Side-chain recognition between a nanobody and a UPF0223 family protein

The target is a UPF0223 family protein from Bacillaceae: MSDQVYFPISQNWSTEEVIDVVQFFEVVHQAYMKGASREEIMSAYRAFQQVVPSKSEEKQHFKEYEKQSGEIPFYVVRNAKQAKAGAIIRMN

The starting binder is a nanobody of 114 residues: QVQLVESGGGLVQVGGSLRLSCVVSGSVSRIKLWGWYRQAPGKRREMVADILIGGQTRYAGSVKGRFTISRDNAKKTSYLQMNNVKPEDTGVYYCRLFSKSSYWGQGTQVTVSS

The site combines the target's N-terminal loop with a helical stretch that includes Thr15 to Glu26. In the binder's CDR1, Arg30 forms a salt bridge with target Glu26, Lys32 lies against that glutamate, and Leu33 rests on Thr15. In CDR2, Leu52 meets target Phe7, Ile9, Val18 and Val22, while Ile53, Gln56 and Arg58 follow the target's loop. In CDR3, Arg96 pairs with target Glu16, and Phe98 covers Ile19 and Gln23. Numbering is sequential along each chain, not by an antibody scheme. All structures and outcomes here are predicted by a model, not observed in experiments.

Trial 1 makes the substitution Leu33→Ser, and the binder comes out far behind in the prediction. Leucine rests against target Thr15, whereas the serine variant has no reliable placement on the target. A small polar side chain probably offers too little nonpolar surface here.

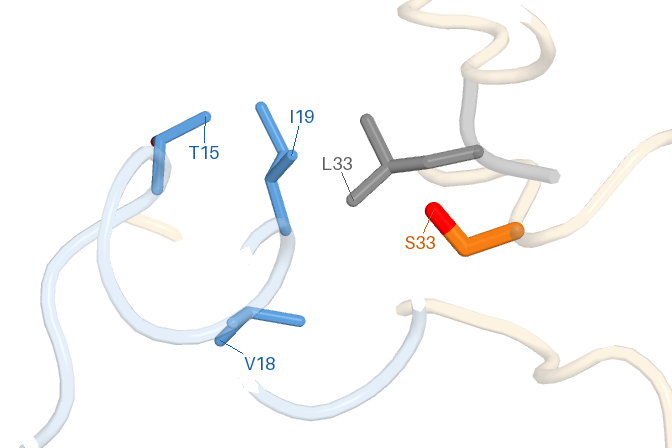
Leu33→Ser beside target Thr15, Val18 and Ile19, with the old side chain gray, the new one orange and target residues blue. In every panel, a dashed line is a polar contact in that particular model; the text counts only contacts that most of the models share.

Trial 2, Lys32→Leu/Thr57→Asp, is far more likely to bind, by the model, and becomes the working design. Leu32 keeps lysine's contact with target Glu26 and adds Val22, while residue 57 only grazes target Gln11 in either form. The new hydrophobic contact is a plausible cause, but the trial does not separate the two substitutions.

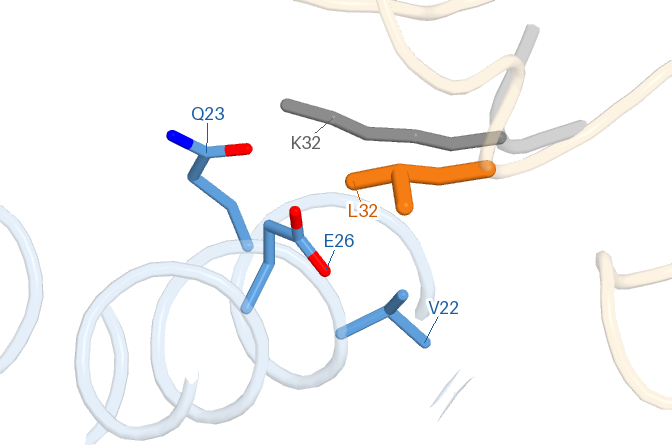
Lys32→Leu beside target Val22, Gln23 and Glu26.

In trial 3, Arg96→Ser/Phe98→Trp comes out about level with the working design and is not kept. The salt bridge to target Glu16 disappears. Trp98 stays on target Ile19 and hydrogen-bonds to Gln23, and binder Leu33 also reaches Ile19. Gains and losses may cancel, or neither may matter much.

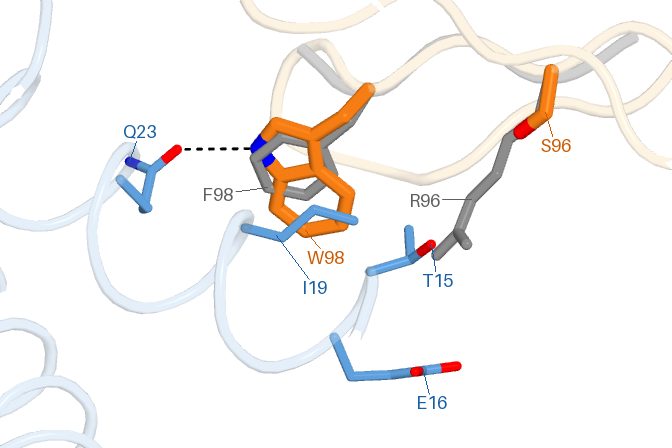
Arg96→Ser/Phe98→Trp with target Thr15, Glu16, Ile19 and Gln23.

Trial 4 tests Leu33→Phe, which falls behind in the prediction. The ring keeps the contact with target Thr15 and extends to Val18 and Ile19. These added contacts do not explain the setback, though a rigid ring may fit this helix surface less comfortably than leucine.

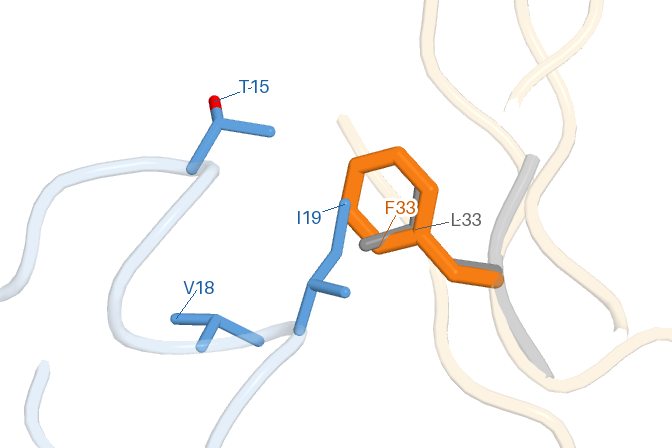
Leu33→Phe with target Thr15, Val18 and Ile19.

With Leu32→Ala/Leu52→Tyr, trial 5 is much less likely to bind, by the model. Ala32 leaves target Glu26 and scarcely reaches Val22, while Tyr52 keeps Ile9 but exchanges Val22 for Val18. Binder Leu33 and Phe98 gain helix contacts, but Arg30 no longer lies against target Glu26, and Gln56 loses its hydrogen bond to the Phe7 backbone. Removing both leucines from Val22 may be the main cost.

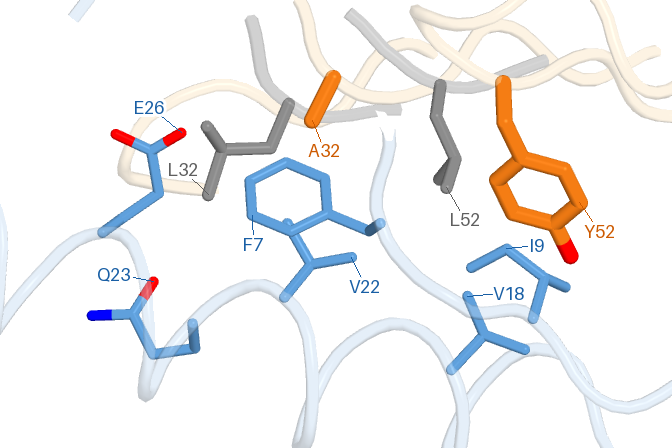
Leu32→Ala/Leu52→Tyr with target Phe7, Ile9, Val18, Val22, Gln23 and Glu26.

Leu33→Asp, in trial 6, lands far behind in the prediction. Where leucine touches target Thr15, aspartate leaves the model unable to settle on a complex. Shielding a carboxylate from water near target Val18 and Ile19 is likely to be costly.

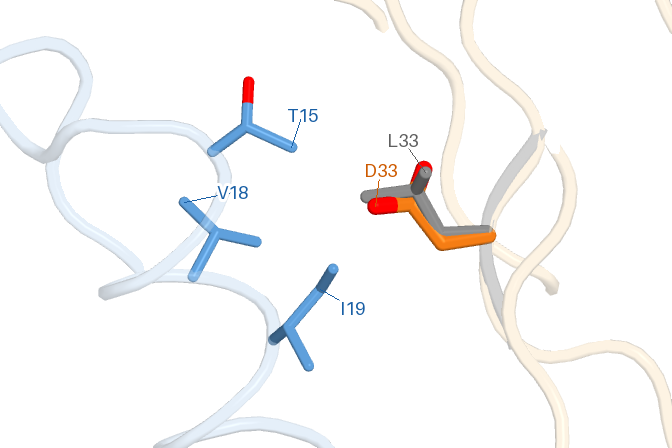
Leu33→Asp laid onto the earlier design's pose, with target Thr15, Val18 and Ile19.

Trial 7 introduces Leu32→Ile, and the model finds binding far less likely. Both isomers touch target Val22 and Glu26, so the contacts do not account for the difference. Isoleucine branches closer to the backbone, which may disturb the fit or the shape of CDR1.

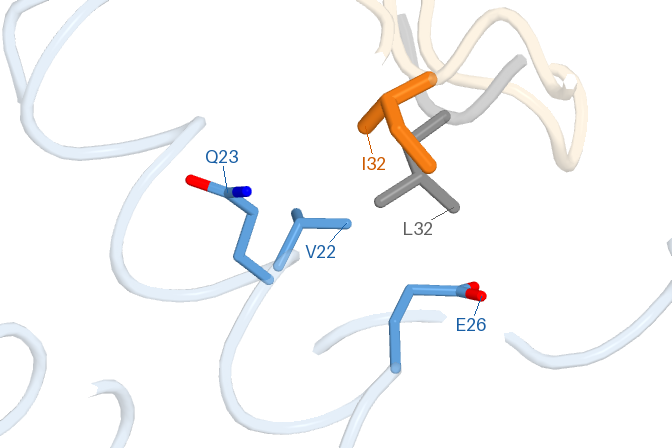
Leu32→Ile with target Val22, Gln23 and Glu26.

Trial 8, Leu32→Phe/Leu52→Arg, trails the working design by a wide margin in the prediction. The two leucines share target Val22, and their replacements yield no dependable binding geometry. Added bulk, a charge on a nonpolar patch, or both could be responsible.

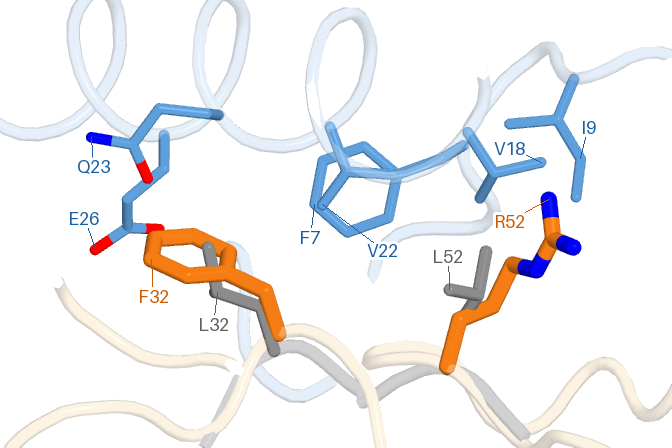
Leu32→Phe/Leu52→Arg laid onto the earlier design's pose, with target Phe7, Ile9, Val18, Val22, Gln23 and Glu26.

Trial 9 introduces Leu52→Ile, which comes out ahead in the prediction and joins Leu32 and Asp57 in the working design. Isoleucine meets the same target residues, Ile9 and Val22. Binder Leu32 now also touches target Gln23, while Gln56 gives up its hydrogen bond to the Phe7 backbone. The different branching may seat the binder better against the helix.

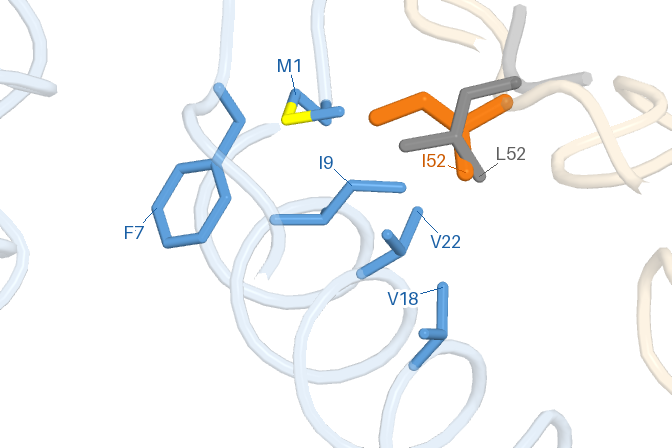
Leu52→Ile with target Met1, Phe7, Ile9, Val18 and Val22.

In trial 10, Ile52→Ser is less likely to bind than the new working design, by the model. Serine retains target Ile9 but not Val22. Binder Ile53 gains target Phe7, but Leu33 leaves Thr15 and Arg30 loses its hydrogen bond to the Met1 backbone. Serine appears too short and polar to span loop and helix.

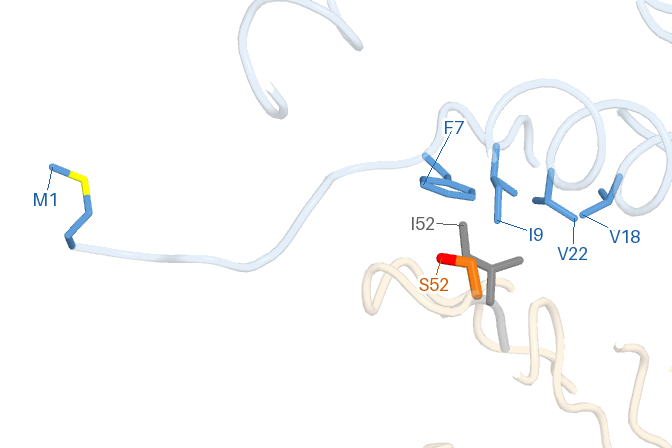
Ile52→Ser with target Met1, Phe7, Ile9, Val18 and Val22.

Trial 11 combines Leu32→Lys/Leu33→Asp and drops far behind in the prediction. The leucines cover target Thr15, Val18, Val22, Gln23 and Glu26, whereas the variant cannot be placed with confidence. Asp33 is already damaging alone in trial 6, so lysine's share is uncertain.

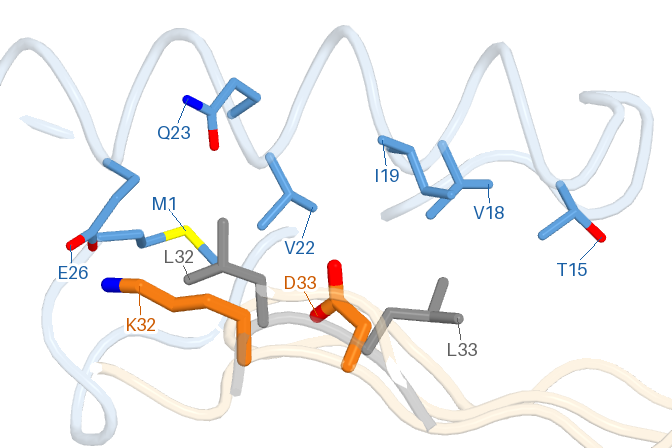
Leu32→Lys/Leu33→Asp laid onto the earlier design's pose, with target Thr15, Val18, Ile19, Val22, Gln23 and Glu26.

For trial 12, Leu32→Pro/Gly54→Glu, predicted binding is much less likely. Pro32 keeps target Val22 and Glu26 but loses Gln23. Gly54 skims target Asp3 and Val5, whereas Glu54 finds no lasting partner. Binder Phe98 gains Val22, but Arg30 and Leu33 lose contacts. Proline may distort CDR1, and target Asp3 may repel the glutamate.

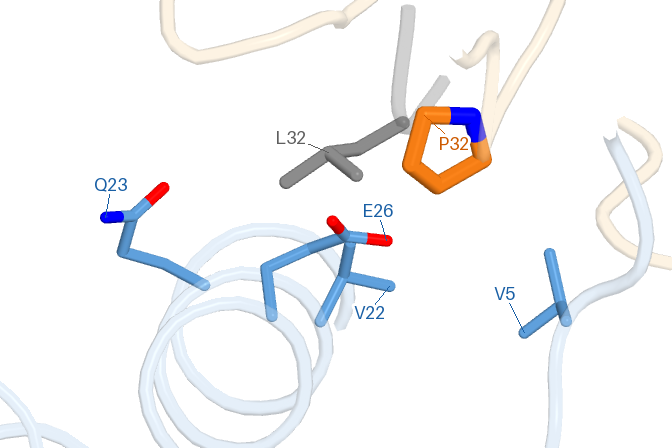
Leu32→Pro with target Val5, Val22, Gln23 and Glu26.

Ile52→Pro puts trial 13 far behind in the prediction. Proline touches target Val18 instead of Ile9 and Val22. Binder Gly54 gains a backbone hydrogen bond with target Phe7, but Arg30 and Gln56 no longer rest against Glu26 and Ile9, respectively. The constrained ring probably cannot reproduce isoleucine's reach.

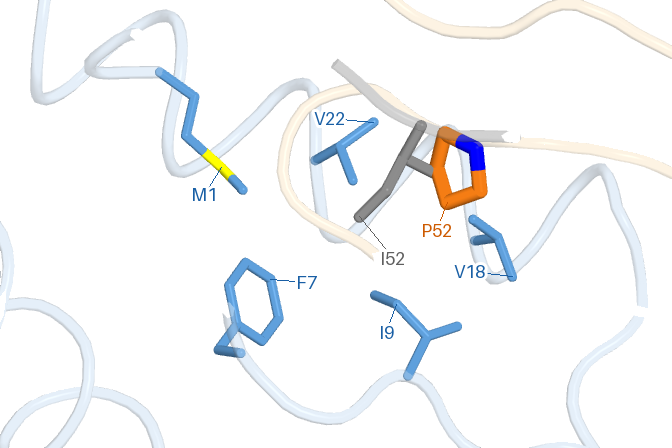
Ile52→Pro with target Met1, Phe7, Ile9, Val18 and Val22.

Trial 14 tests Leu32→Ser, and the design is far less likely to bind, by the model. Serine replaces leucine's packing against target Val22, Gln23 and Glu26 with hydrogen bonds to the latter two, and binder Gln56 regains its bond to the Phe7 backbone. Such bonds compete with water and apparently do not repay the lost nonpolar contact.

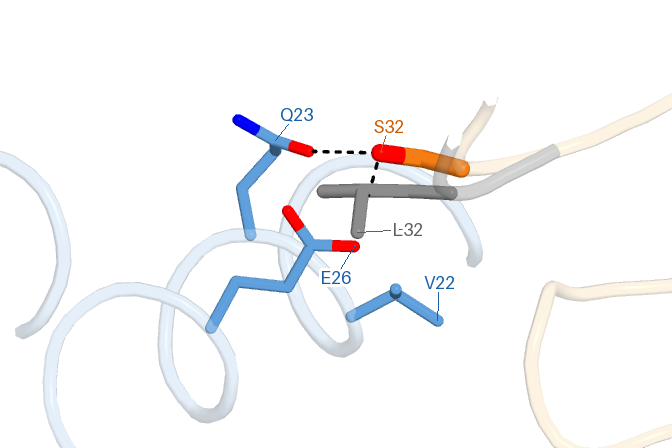
Leu32→Ser with target Val22, Gln23 and Glu26.

In trial 15, Gly54→Phe comes out a long way behind in the prediction. Glycine only brushes target Asp3 and Val5, while the ring engages Val5, Phe7, Phe25 and Tyr65. However, binder Arg30 loses its bond to the Met1 backbone, and Gln56 its packing against Tyr6. The new bulk may win its contacts by displacing the target's loop.

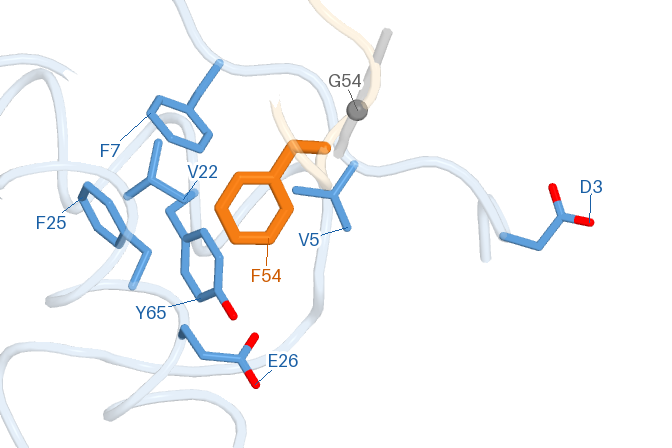
Gly54→Phe with target Asp3, Val5, Phe7, Val22, Phe25, Glu26 and Tyr65.

Leu32→Arg, in trial 16, makes binding far less likely in the model. Leucine's contacts with target Val22, Gln23 and Glu26 give way to an uncertain complex. Although Glu26 offers an opposite charge, the position seems to call for leucine's nonpolar shape.

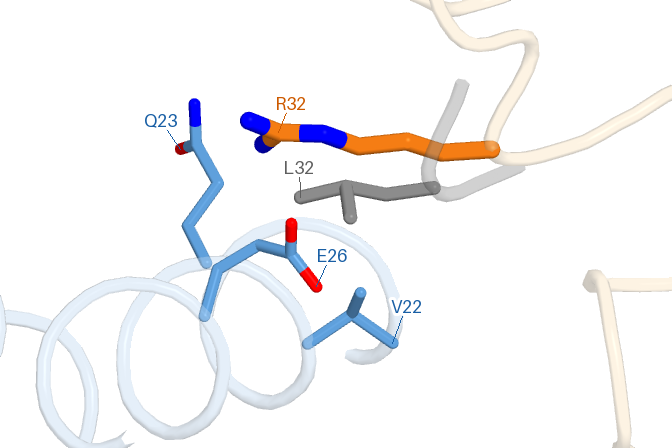
Leu32→Arg with target Val22, Gln23 and Glu26.

Trial 17, Asp50→Leu/Arg96→Asn, comes out behind in the prediction. Asp50 hydrogen-bonds to target Thr15, whereas Leu50 hardly reaches Thr15 or Ile9. Asn96 forfeits the salt bridge to target Glu16, and binder Leu33 slips off Thr15. Since trial 3 tolerates losing that bridge, the changes around Thr15 may matter more, although neither trial isolates a substitution.

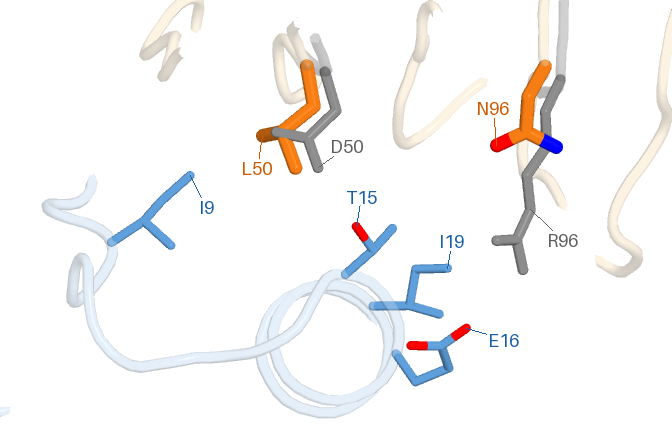
Asp50→Leu/Arg96→Asn with target Ile9, Thr15, Glu16 and Ile19.

The best design overall is that of trial 9, carrying Lys32→Leu/Leu52→Ile/Thr57→Asp: QVQLVESGGGLVQVGGSLRLSCVVSGSVSRILLWGWYRQAPGKRREMVADIIIGGQDRYAGSVKGRFTISRDNAKKTSYLQMNNVKPEDTGVYYCRLFSKSSYWGQGTQVTVSS

By the model, it is far more likely to bind than the starting nanobody, and its interface is predicted with confidence.

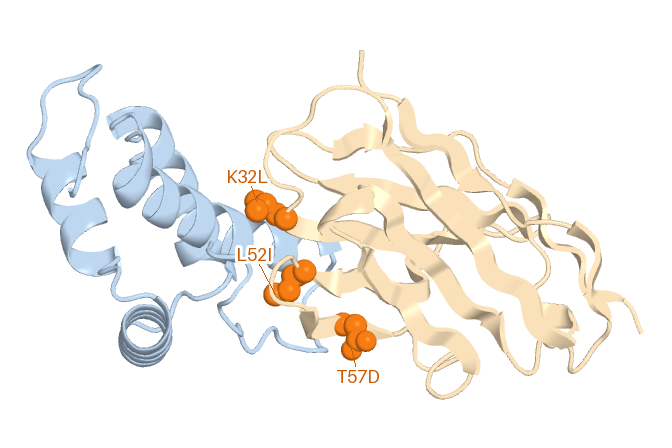
The whole final complex, with the target pale blue, the binder pale orange and side chains that differ from the start as orange spheres.

For this target, the predictions favor a core of medium-sized aliphatic side chains, each of a particular shape. Binder position 32 prefers leucine against target Val22, Gln23 and Glu26, position 33 leucine against Thr15 and Val18, and position 52 isoleucine between Ile9 and Val22. The isomers are not interchangeable, since isoleucine helps at 52 and is strongly disfavored at 32.

Around this core, the favored design has binder Arg30 and Arg96 paired with target Glu26 and Glu16, Tyr37 and Asp50 hydrogen-bonded to Thr15, Gln56 and Arg58 bonded to the target's loop backbone, and Phe98 over Ile19 and Gln23. Their individual worth is untested, as is that of Asp57, and positions 96 and 98 tolerate at least one joint change. The predictions argue against serine anywhere in the core, arginine at 32, aspartate at 33, proline at 52, and phenylalanine at 33 or in place of Gly54. They favor preserving the fit of the aliphatic core over simply adding contacts.